Student: The target is a DivIVA domain-containing protein from Arthrobacter, and the binder is a nanobody, numbered sequentially along its chain.

Target sequence: MVTARPRGTAFARVDRAALGYAPRQVDRFLARVPVEDAAGQGEAGSTPGSTGGSTGGVLASNEVRTTVFDPAKGGYDPQAVDADLDRLEDELARDERDRVIAARGADAWLRELEETVAILHRRLRRGAGKRFRRPAKERTRSYHVGDVDRLCEDVLQYLDHDAPLGVDDVRHAVFREARGADGYEENQVDAFLDRVIGLLKAIA

Starting nanobody: EVQLQASGGGLVQAGGSLRLSCAASRSISDFVTLGWYRQAPGKQRELVASILLGTATTYPDSVKGRFAISRDNAENTVYLQMNSLKPEDTAVYYCNTEDFSGRDFWGQGTQVTVSS

In silico complex, binder last:
Amino acid sequence: MVTARPRGTAFARVDRAALGYAPRQVDRFLARVPVEDAAGQGEAGSTPGSTGGSTGGVLASNEVRTTVFDPAKGGYDPQAVDADLDRLEDELARDERDRVIAARGADAWLRELEETVAILHRRLRRGAGKRFRRPAKERTRSYHVGDVDRLCEDVLQYLDHDAPLGVDDVRHAVFREARGADGYEENQVDAFLDRVIGLLKAIA
Amino acid sequence: EVQLQASGGGLVQAGGSLRLSCAASRSISDFVTLGWYRQAPGKQRELVASILLGTATTYPDSVKGRFAISRDNAENTVYLQMNSLKPEDTAVYYCNTEDFSGRDFWGQGTQVTVSS
Repeated sequence: MVTARPRGTAFARVDRAALGYAPRQVDRFLARVPVEDAAGQGEAGSTPGSTGGSTGGVLASNEVRTTVFDPAKGGYDPQAVDADLDRLEDELARDERDRVIAARGADAWLRELEETVAILHRRLRRGAGKRFRRPAKERTRSYHVGDVDRLCEDVLQYLDHDAPLGVDDVRHAVFREARGADGYEENQVDAFLDRVIGLLKAIA
Repeated sequence: EVQLQASGGGLVQAGGSLRLSCAASRSISDFVTLGWYRQAPGKQRELVASILLGTATTYPDSVKGRFAISRDNAENTVYLQMNSLKPEDTAVYYCNTEDFSGRDFWGQGTQVTVSS
């Protein structure tokens, strides 16, 4: 049984002069986590990779991954919060997979994964420097091409050669800042990595 | 072009076991998915086991815990171990692969008949 997170303060605080996550924002977000089994209601019936952000119902694994919190002096320790959110995300992704398989069958689940792999593989095969758009405006923040391509090569080795790759290798990746066309467009890279993470969670 | 040859079917009593084999004409590590499907007369073909990306196995509830897919890369062969067989498992069983371009390749079926 996966135990629902207790409500209230559960995280250590950073030093009063240091920046952590705003405690009220973290607490409010985590209050959306279902009470453990006593409530009896399962997670919302969402398909993998197509979960929309709905505030009226079940917390989706992708919402956990994409949530952000404001910095606050003396706030919650970001490493502790992020570790807890990673665990929650993984738990929700497993629940979502199980619901899709129960509702639509294993064949439908497999076909969605196969389509995802094909899309990812095609983009990865474009090669270094050519995988994503370059912003046209010189001052637009962008991701360092080499850092993004390094991660993309790791994904390609996983797909083509069974090299090890875990979801944490992707969701914790950081890229050096670049500007304009010196880097890859952040939104396109983020969307691609969202799909990689979704695949890895679905098959974990 | 890929040729897949399934074998190992036959007649078996309920509660028994069978092991199906599917020999591929080229390296099975080239495929994103290796799978087994079955089709009973008058019914649609259904998935019974798959391996995605070499390690991620998927089974429908009807066979989960009773069937196990595996592969041997050195022999270019995919296997289906079927245990605790039931009469409703009676069908023609097909092996299947999908490449990274989304192309499916199918073997000829092998008949499995489970008597009560």

How does the nanobody sit?

Tutor: All structures and binding effects here are computed predictions, not measurements. It lies against a mostly helical surface. Its Thr33, Leu47, Ser50 and Leu52 surround target Leu110, while its Val32, Leu53 and Phe100 meet target Val117. Binder Thr33 hydrogen-bonds to target Glu114, and binder Arg71 forms a salt bridge with target Asp162.

Student: In the binder, what about Leu53 to Gln with Glu98 to Gln? Leu53 touches target Val117, Tyr158 and Leu159; Glu98 lies against the similarly charged target Glu114.

Tutor: That is a large predicted loss, with no reliable binding arrangement. Making a hydrophobic contact polar may cost more than relieving repulsion returns.

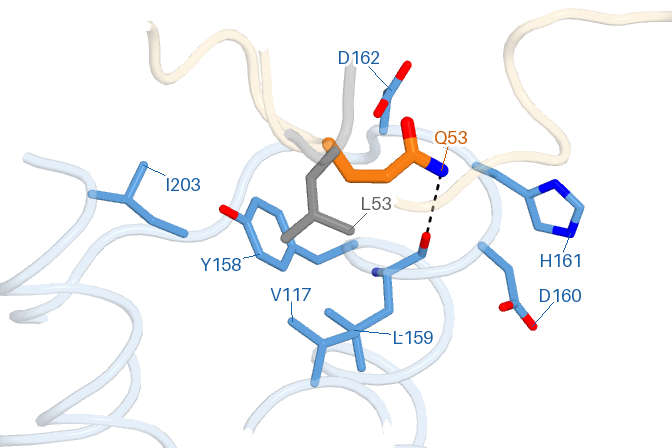
Leu53 to Gln near target Val117, Tyr158 and Leu159, with the old side chain gray, the new one orange and target residues blue. Only one of the repeated predictions is pictured each time, with dashes for its possible hydrogen bonds; some don't hold up in repeat predictions, and the text doesn't count them.

Student: And Ser50 to Arg with Phe100 to Glu? Ser50 meets target Leu110, and Phe100 covers target Val117, His121 and Leu159.

Tutor: The pair is predicted to destabilize the complex greatly. The nanobody's placement becomes uncertain, perhaps because both charges would face largely hydrophobic surface.

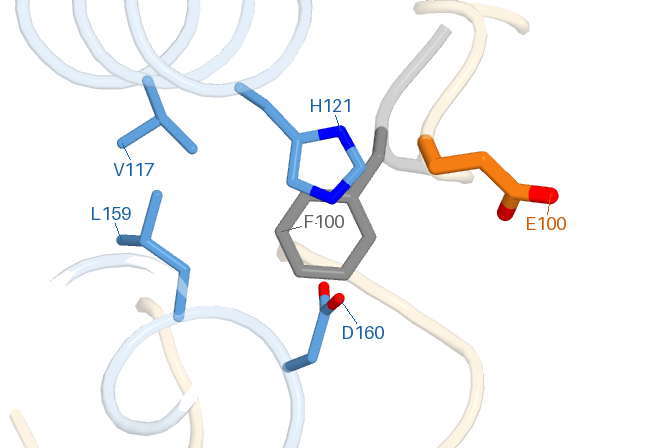
Phe100 to Glu, overlaid on the earlier pose, near target Val117, His121 and Leu159.

Student: What about Leu52 to Phe with Glu98 to Arg? Leu52 contacts target Leu110 and Leu113, and Glu98 faces target Glu114.

Tutor: A predicted gain makes this variant the current lead. Phe52 keeps those contacts and adds target Glu114, Val117, Leu199 and Ile203. Arg98 forms a salt bridge with Glu114, despite nearing positive target Arg111, which pairs with binder Asp104. Some neighboring packing is lost, but broader coverage and complementary charges probably outweigh that.

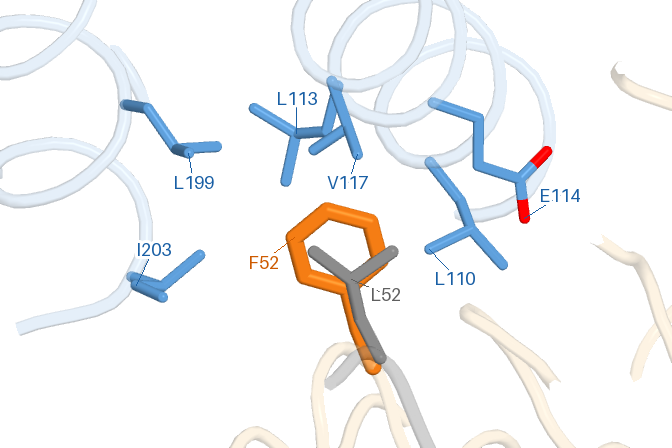
Leu52 to Phe among target Leu110, Leu113, Val117, Leu199 and Ile203.

Student: Suppose that broadly packed ring and salt-bridging arginine change: Phe52 to Met and Arg98 to Ser?

Tutor: The result is a predicted loss. Met52 reaches only target Leu113 and Glu114. Ser98 hydrogen-bonds to Glu114, which now has binder Asp104 close by. Reduced packing and poorer charge matching could both contribute.

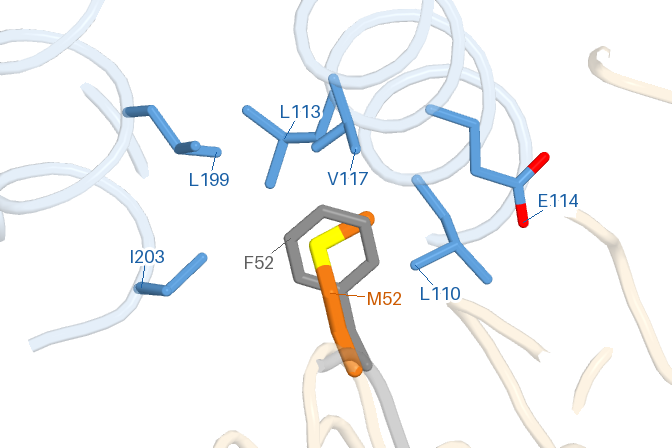
Phe52 to Met near target Leu110, Leu113 and Glu114.

Student: How about Ser29 to Arg with Arg98 to Asp? Ser29 grazes target Asp160, while Arg98 pairs with target Glu114.

Tutor: This variant is predicted to destabilize the complex severely. No dependable pose emerges, though aspartate would plausibly repel Glu114.

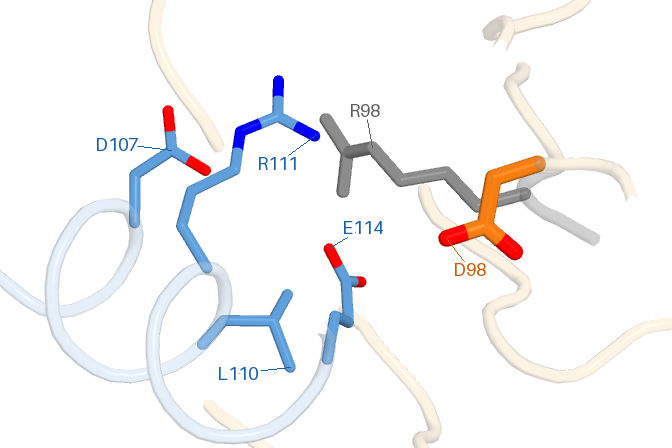
Arg98 to Asp, overlaid on the earlier pose, near target Arg111 and Glu114.

Student: Binder Val32 rests on target Val117, and binder Leu53 on target Tyr158 and Leu159. What do Val32 to Ala and Leu53 to Pro do?

Tutor: They bring a large predicted loss, leaving the contacts uncertain. Alanine offers less hydrophobic surface, and proline may distort the CDR2 loop.

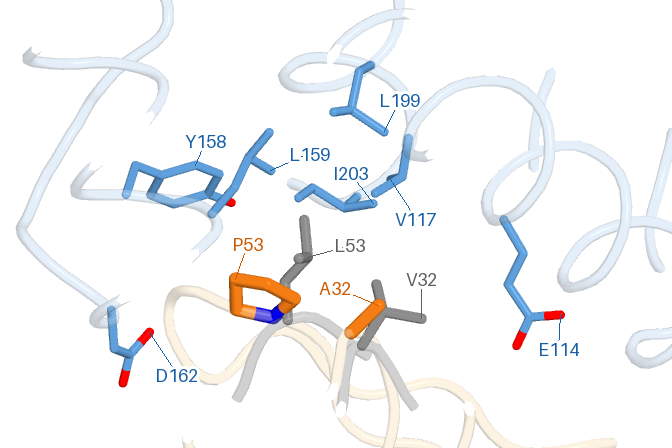
Leu53 to Pro and Val32 to Ala near target Val117, Tyr158 and Leu159.

Student: And Ser50 to Ala with Thr58 to Ile? Ser50 now only brushes target Leu110; Thr58 contacts target Ala106.

Tutor: Together they are predicted to stabilize the complex, and both join the current lead. Ala50 remains marginal, but Ile58 and binder Leu47 now press against Leu110. Better hydrophobic cover of that leucine is the likely benefit.

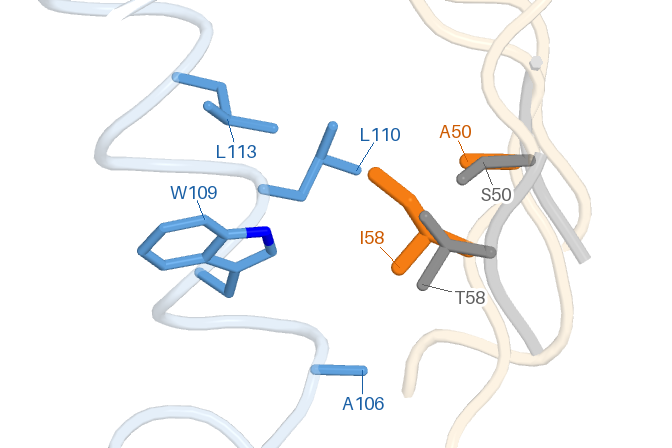
Thr58 to Ile and Ser50 to Ala near target Ala106, Trp109 and Leu110.

Student: What of Thr33 to Ser with Ile58 to Thr? Both old residues touch target Leu110, and Thr33 hydrogen-bonds to target Glu114.

Tutor: Predicted binding is essentially unchanged, so the current lead stays. Ser33 keeps the hydrogen bond, Thr58 meets target Ala106 and Trp109, and binder Ala50 settles against Leu110, possibly compensating.

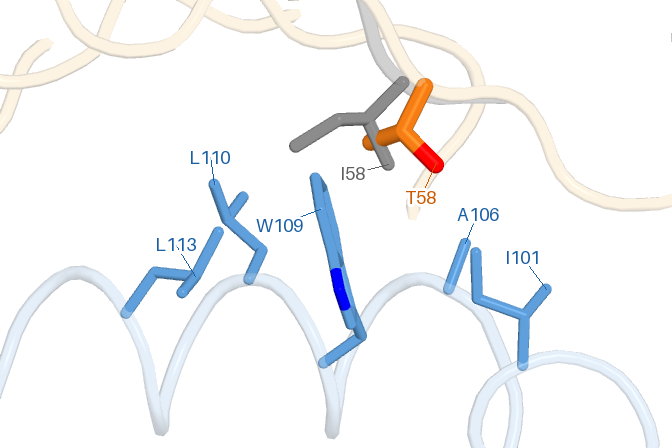
Ile58 to Thr near target Ala106, Trp109 and Leu110.

Student: What if Thr33 to Ser, at that same site, comes with Arg103 to Gln? Arg103 has no lasting target contact.

Tutor: The prediction is again about level, and neither replacement is kept. Ser33 still bonds to target Glu114, and Gln103 makes no steady contact. The hydroxyl at position 33 seems more useful than the methyl.

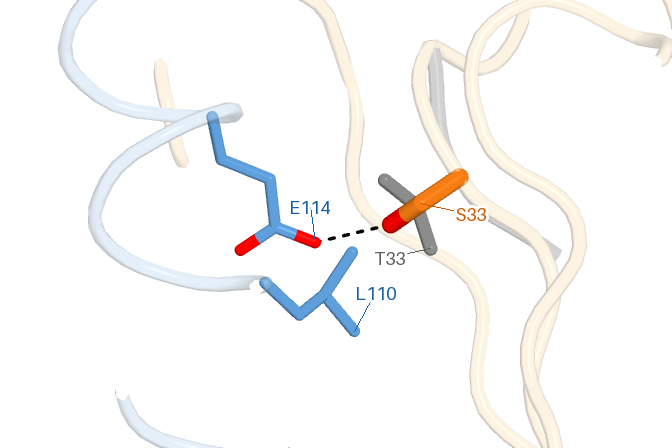
Thr33 to Ser beside target Leu110 and Glu114.

Student: How do Leu53 to Met and Arg98 to Phe fare? Leu53 touches target Tyr158 and Leu159; Arg98 pairs with target Glu114.

Tutor: They give a predicted loss. Met53 trades Tyr158 for target Val117 and Ile203. Phe98 lies against Glu114 but cannot form a salt bridge, which may account for part of the cost.

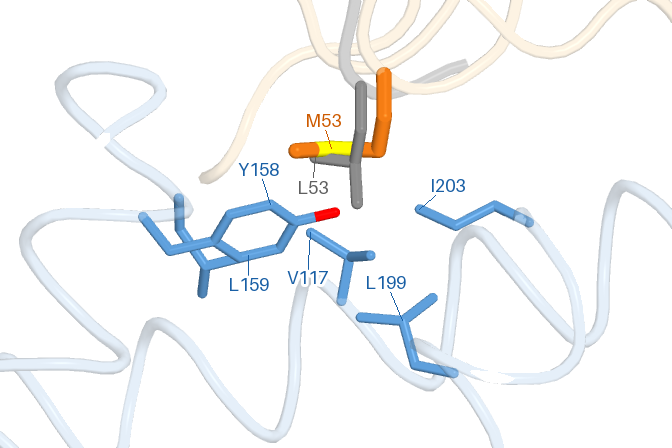
Leu53 to Met near target Val117, Tyr158, Leu159 and Ile203.

Student: And Leu53 to Tyr with Tyr59 to Trp? The leucine has those same partners, and Tyr59 skims target Ala106.

Tutor: Here the predicted loss is large. Tyr53 contacts target Val117 and Leu159 but loses target Tyr158, Trp59 stays peripheral, and binder Leu47 leaves target Leu110. The bulkier rings may disturb the fit.

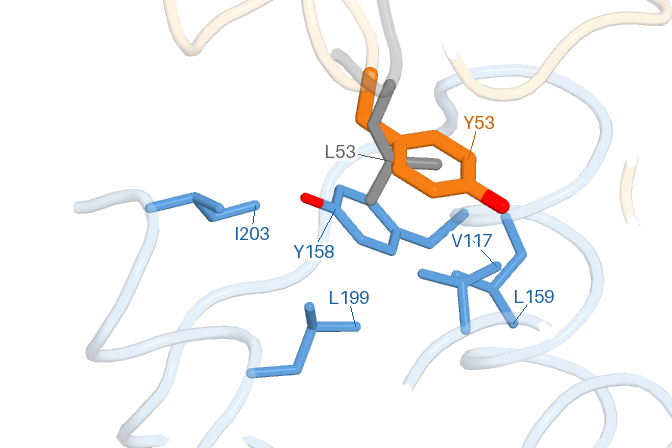
Leu53 to Tyr near target Val117, Tyr158 and Leu159.

Student: What about Ser29 to Thr with Phe100 to Pro? Ser29 hardly reaches target Asp160; Phe100 covers target Val117, His121 and Leu159.

Tutor: This is a predicted gain, and the variant becomes the current lead. Thr29 meets target Asp162, and Pro100 retains His121 and Leu159. Binder Asp30 gains a hydrogen bond to target His161, while binder Leu53 adds target Leu199 and Ile203. The compact proline may let neighboring loops settle closer, though its effect cannot be separated from the threonine's.

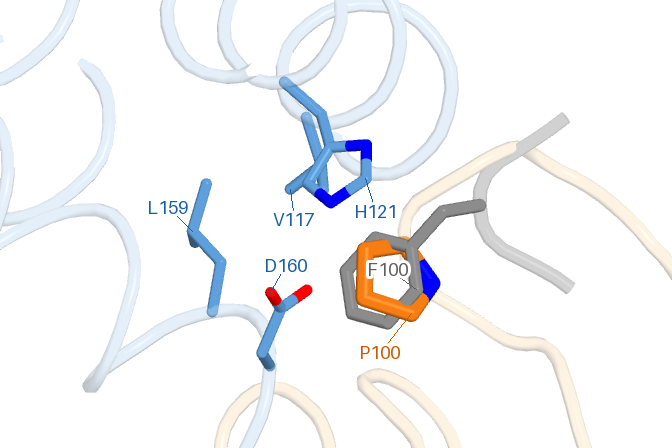
Phe100 to Pro near target Val117, His121 and Leu159.

Student: Then Asp30 to Ala with Ser101 to Pro? Asp30 makes that hydrogen bond, and Ser101 lightly contacts target Ala118 and His121.

Tutor: No appreciable change is predicted, so neither is retained. The bond disappears and binder Pro100 leaves target Leu159, but Pro101 rests on His121, perhaps balancing those losses.

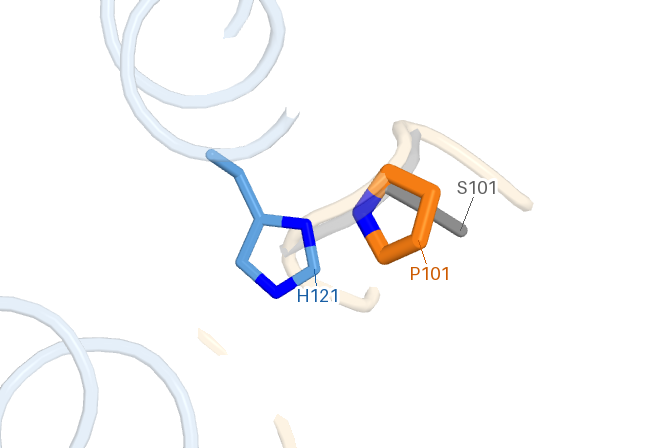
Ser101 to Pro beside target His121.

Student: What happens on reverting Phe52 to Leu and Pro100 to Phe? Phe52 spans the target patch including Leu110, Val117 and Ile203; Pro100 touches target His121 and Leu159.

Tutor: That is predicted to destabilize the complex. Leu52 reaches only target Leu110 and Leu113. Phe100 regains Val117, but the recently added contacts of binder Asp30 and Leu53 vanish. Aromatic bulk appears better placed at 52 than at 100.

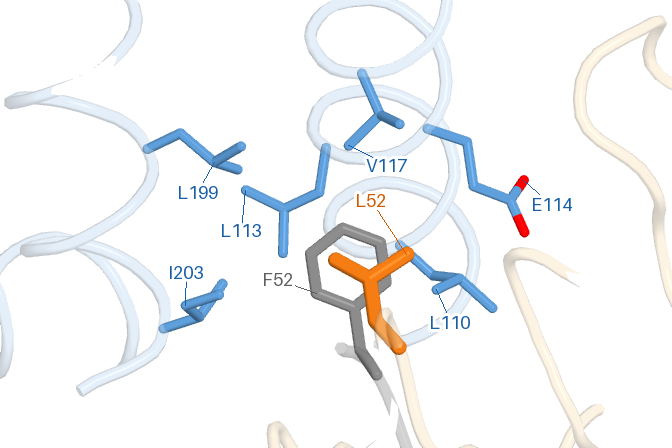
Phe52 to Leu among target Leu110, Leu113, Val117 and Ile203.

Student: And Thr29 to Ile with Thr33 to Val? Thr29 touches target Asp162; Thr33 meets target Leu110 and bonds to target Glu114.

Tutor: A predicted loss follows. Ile29 shifts to target His161, and Val33 touches both old partners without hydrogen bonding. Valine resembles threonine in shape, so the missing hydroxyl is a plausible cause, although Ile29 may contribute.

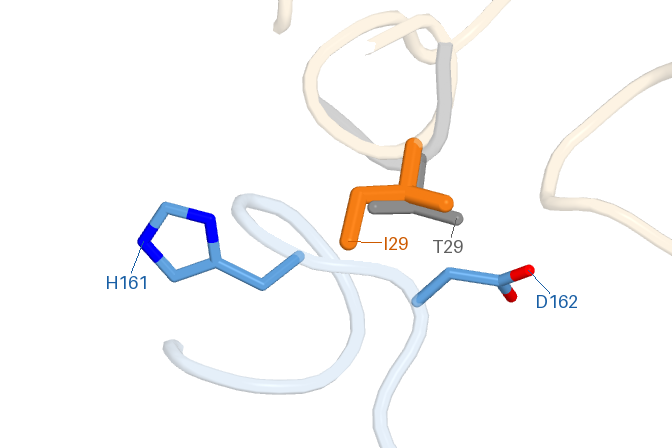
Thr29 to Ile beside target His161 and Asp162.

Student: How about Leu53 to Glu with Gly54 to Pro? Leu53 contacts target Tyr158, Leu159, Leu199 and Ile203; Gly54 grazes target Asp162.

Tutor: These replacements are predicted to destabilize the complex. Glu53 makes a backbone hydrogen bond with Tyr158 but sits by negative Asp162. Pro54 meets Tyr158, while binder Phe52 and Ile58 lose target Leu110. Repulsion and lost packing probably outweigh the new contacts.

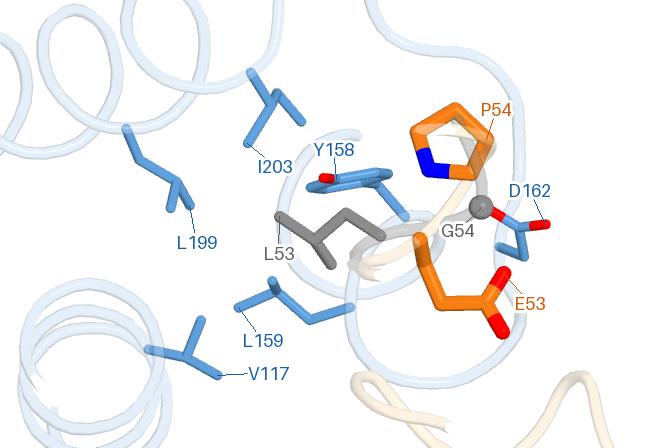
Leu53 to Glu and Gly54 to Pro near target Tyr158, Leu159 and Asp162.

Student: And Leu53 to Met with Pro100 to Arg? Leu53 occupies that same hydrophobic patch, and Pro100 meets target His121 and Leu159.

Tutor: The pair shows a large predicted loss. Arg100 gains a salt bridge to target Asp160 and hydrogen bonds to the target backbone, yet Met53 misses target Leu199 and Ile203, and binder Asp30 loses its hydrogen bond. Poorer fit may be responsible, but the contacts do not fully explain the size of the loss.

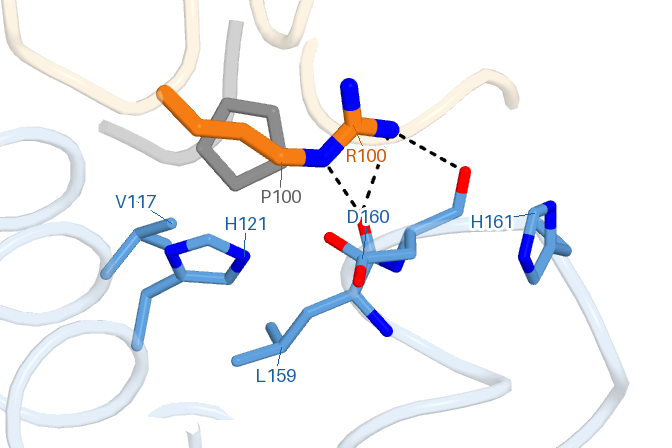
Pro100 to Arg near target His121, Leu159 and Asp160.

Student: Which design comes out best overall?

Tutor: The current lead, carrying Ser29 to Thr, Ser50 to Ala, Leu52 to Phe, Thr58 to Ile, Glu98 to Arg and Phe100 to Pro. It has a confidently modelled interface and a large predicted gain over the start.

Final nanobody: EVQLQASGGGLVQAGGSLRLSCAASRSITDFVTLGWYRQAPGKQRELVAAIFLGTATIYPDSVKGRFAISRDNAENTVYLQMNSLKPEDTAVYYCNTRDPSGRDFWGQGTQVTVSS

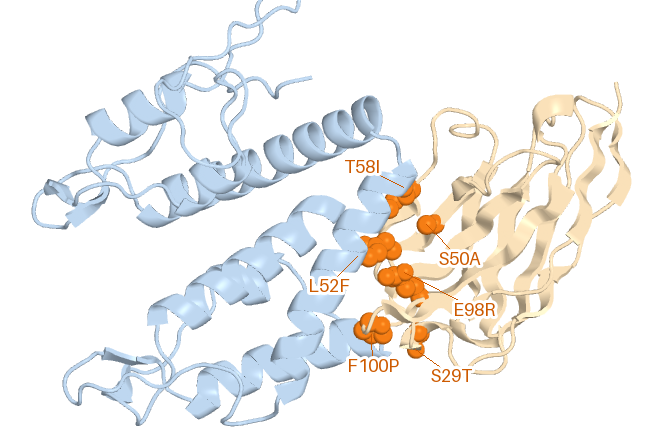
The whole final complex, with the target pale blue, the binder pale orange and side chains that differ from the start as orange spheres.

Student: So what does this target want from a binder?

Tutor: Replacements came in pairs, so individual preferences are inferences. The predictions favor a hydrophobic center: binder Phe52 spanning target Leu110, Leu113, Val117, Leu199 and Ile203, and binder Leu53 against target Tyr158 and Leu159. Facing target Glu114, they favor a positive side chain at binder position 98 and a small hydroxyl-bearing one at 33. Around these, the binder's compact Pro100 with Thr29 is favored, as is its small Ala50 with Ile58, although Thr58 does about as well alongside Ser33.

They argue against shrinking binder position 52, putting an acid at 98, removing the hydroxyl at 33, or placing either charge at 100. Every variant replacing Leu53 is a predicted loss, even with methionine, so shape there seems to matter as well as hydrophobicity.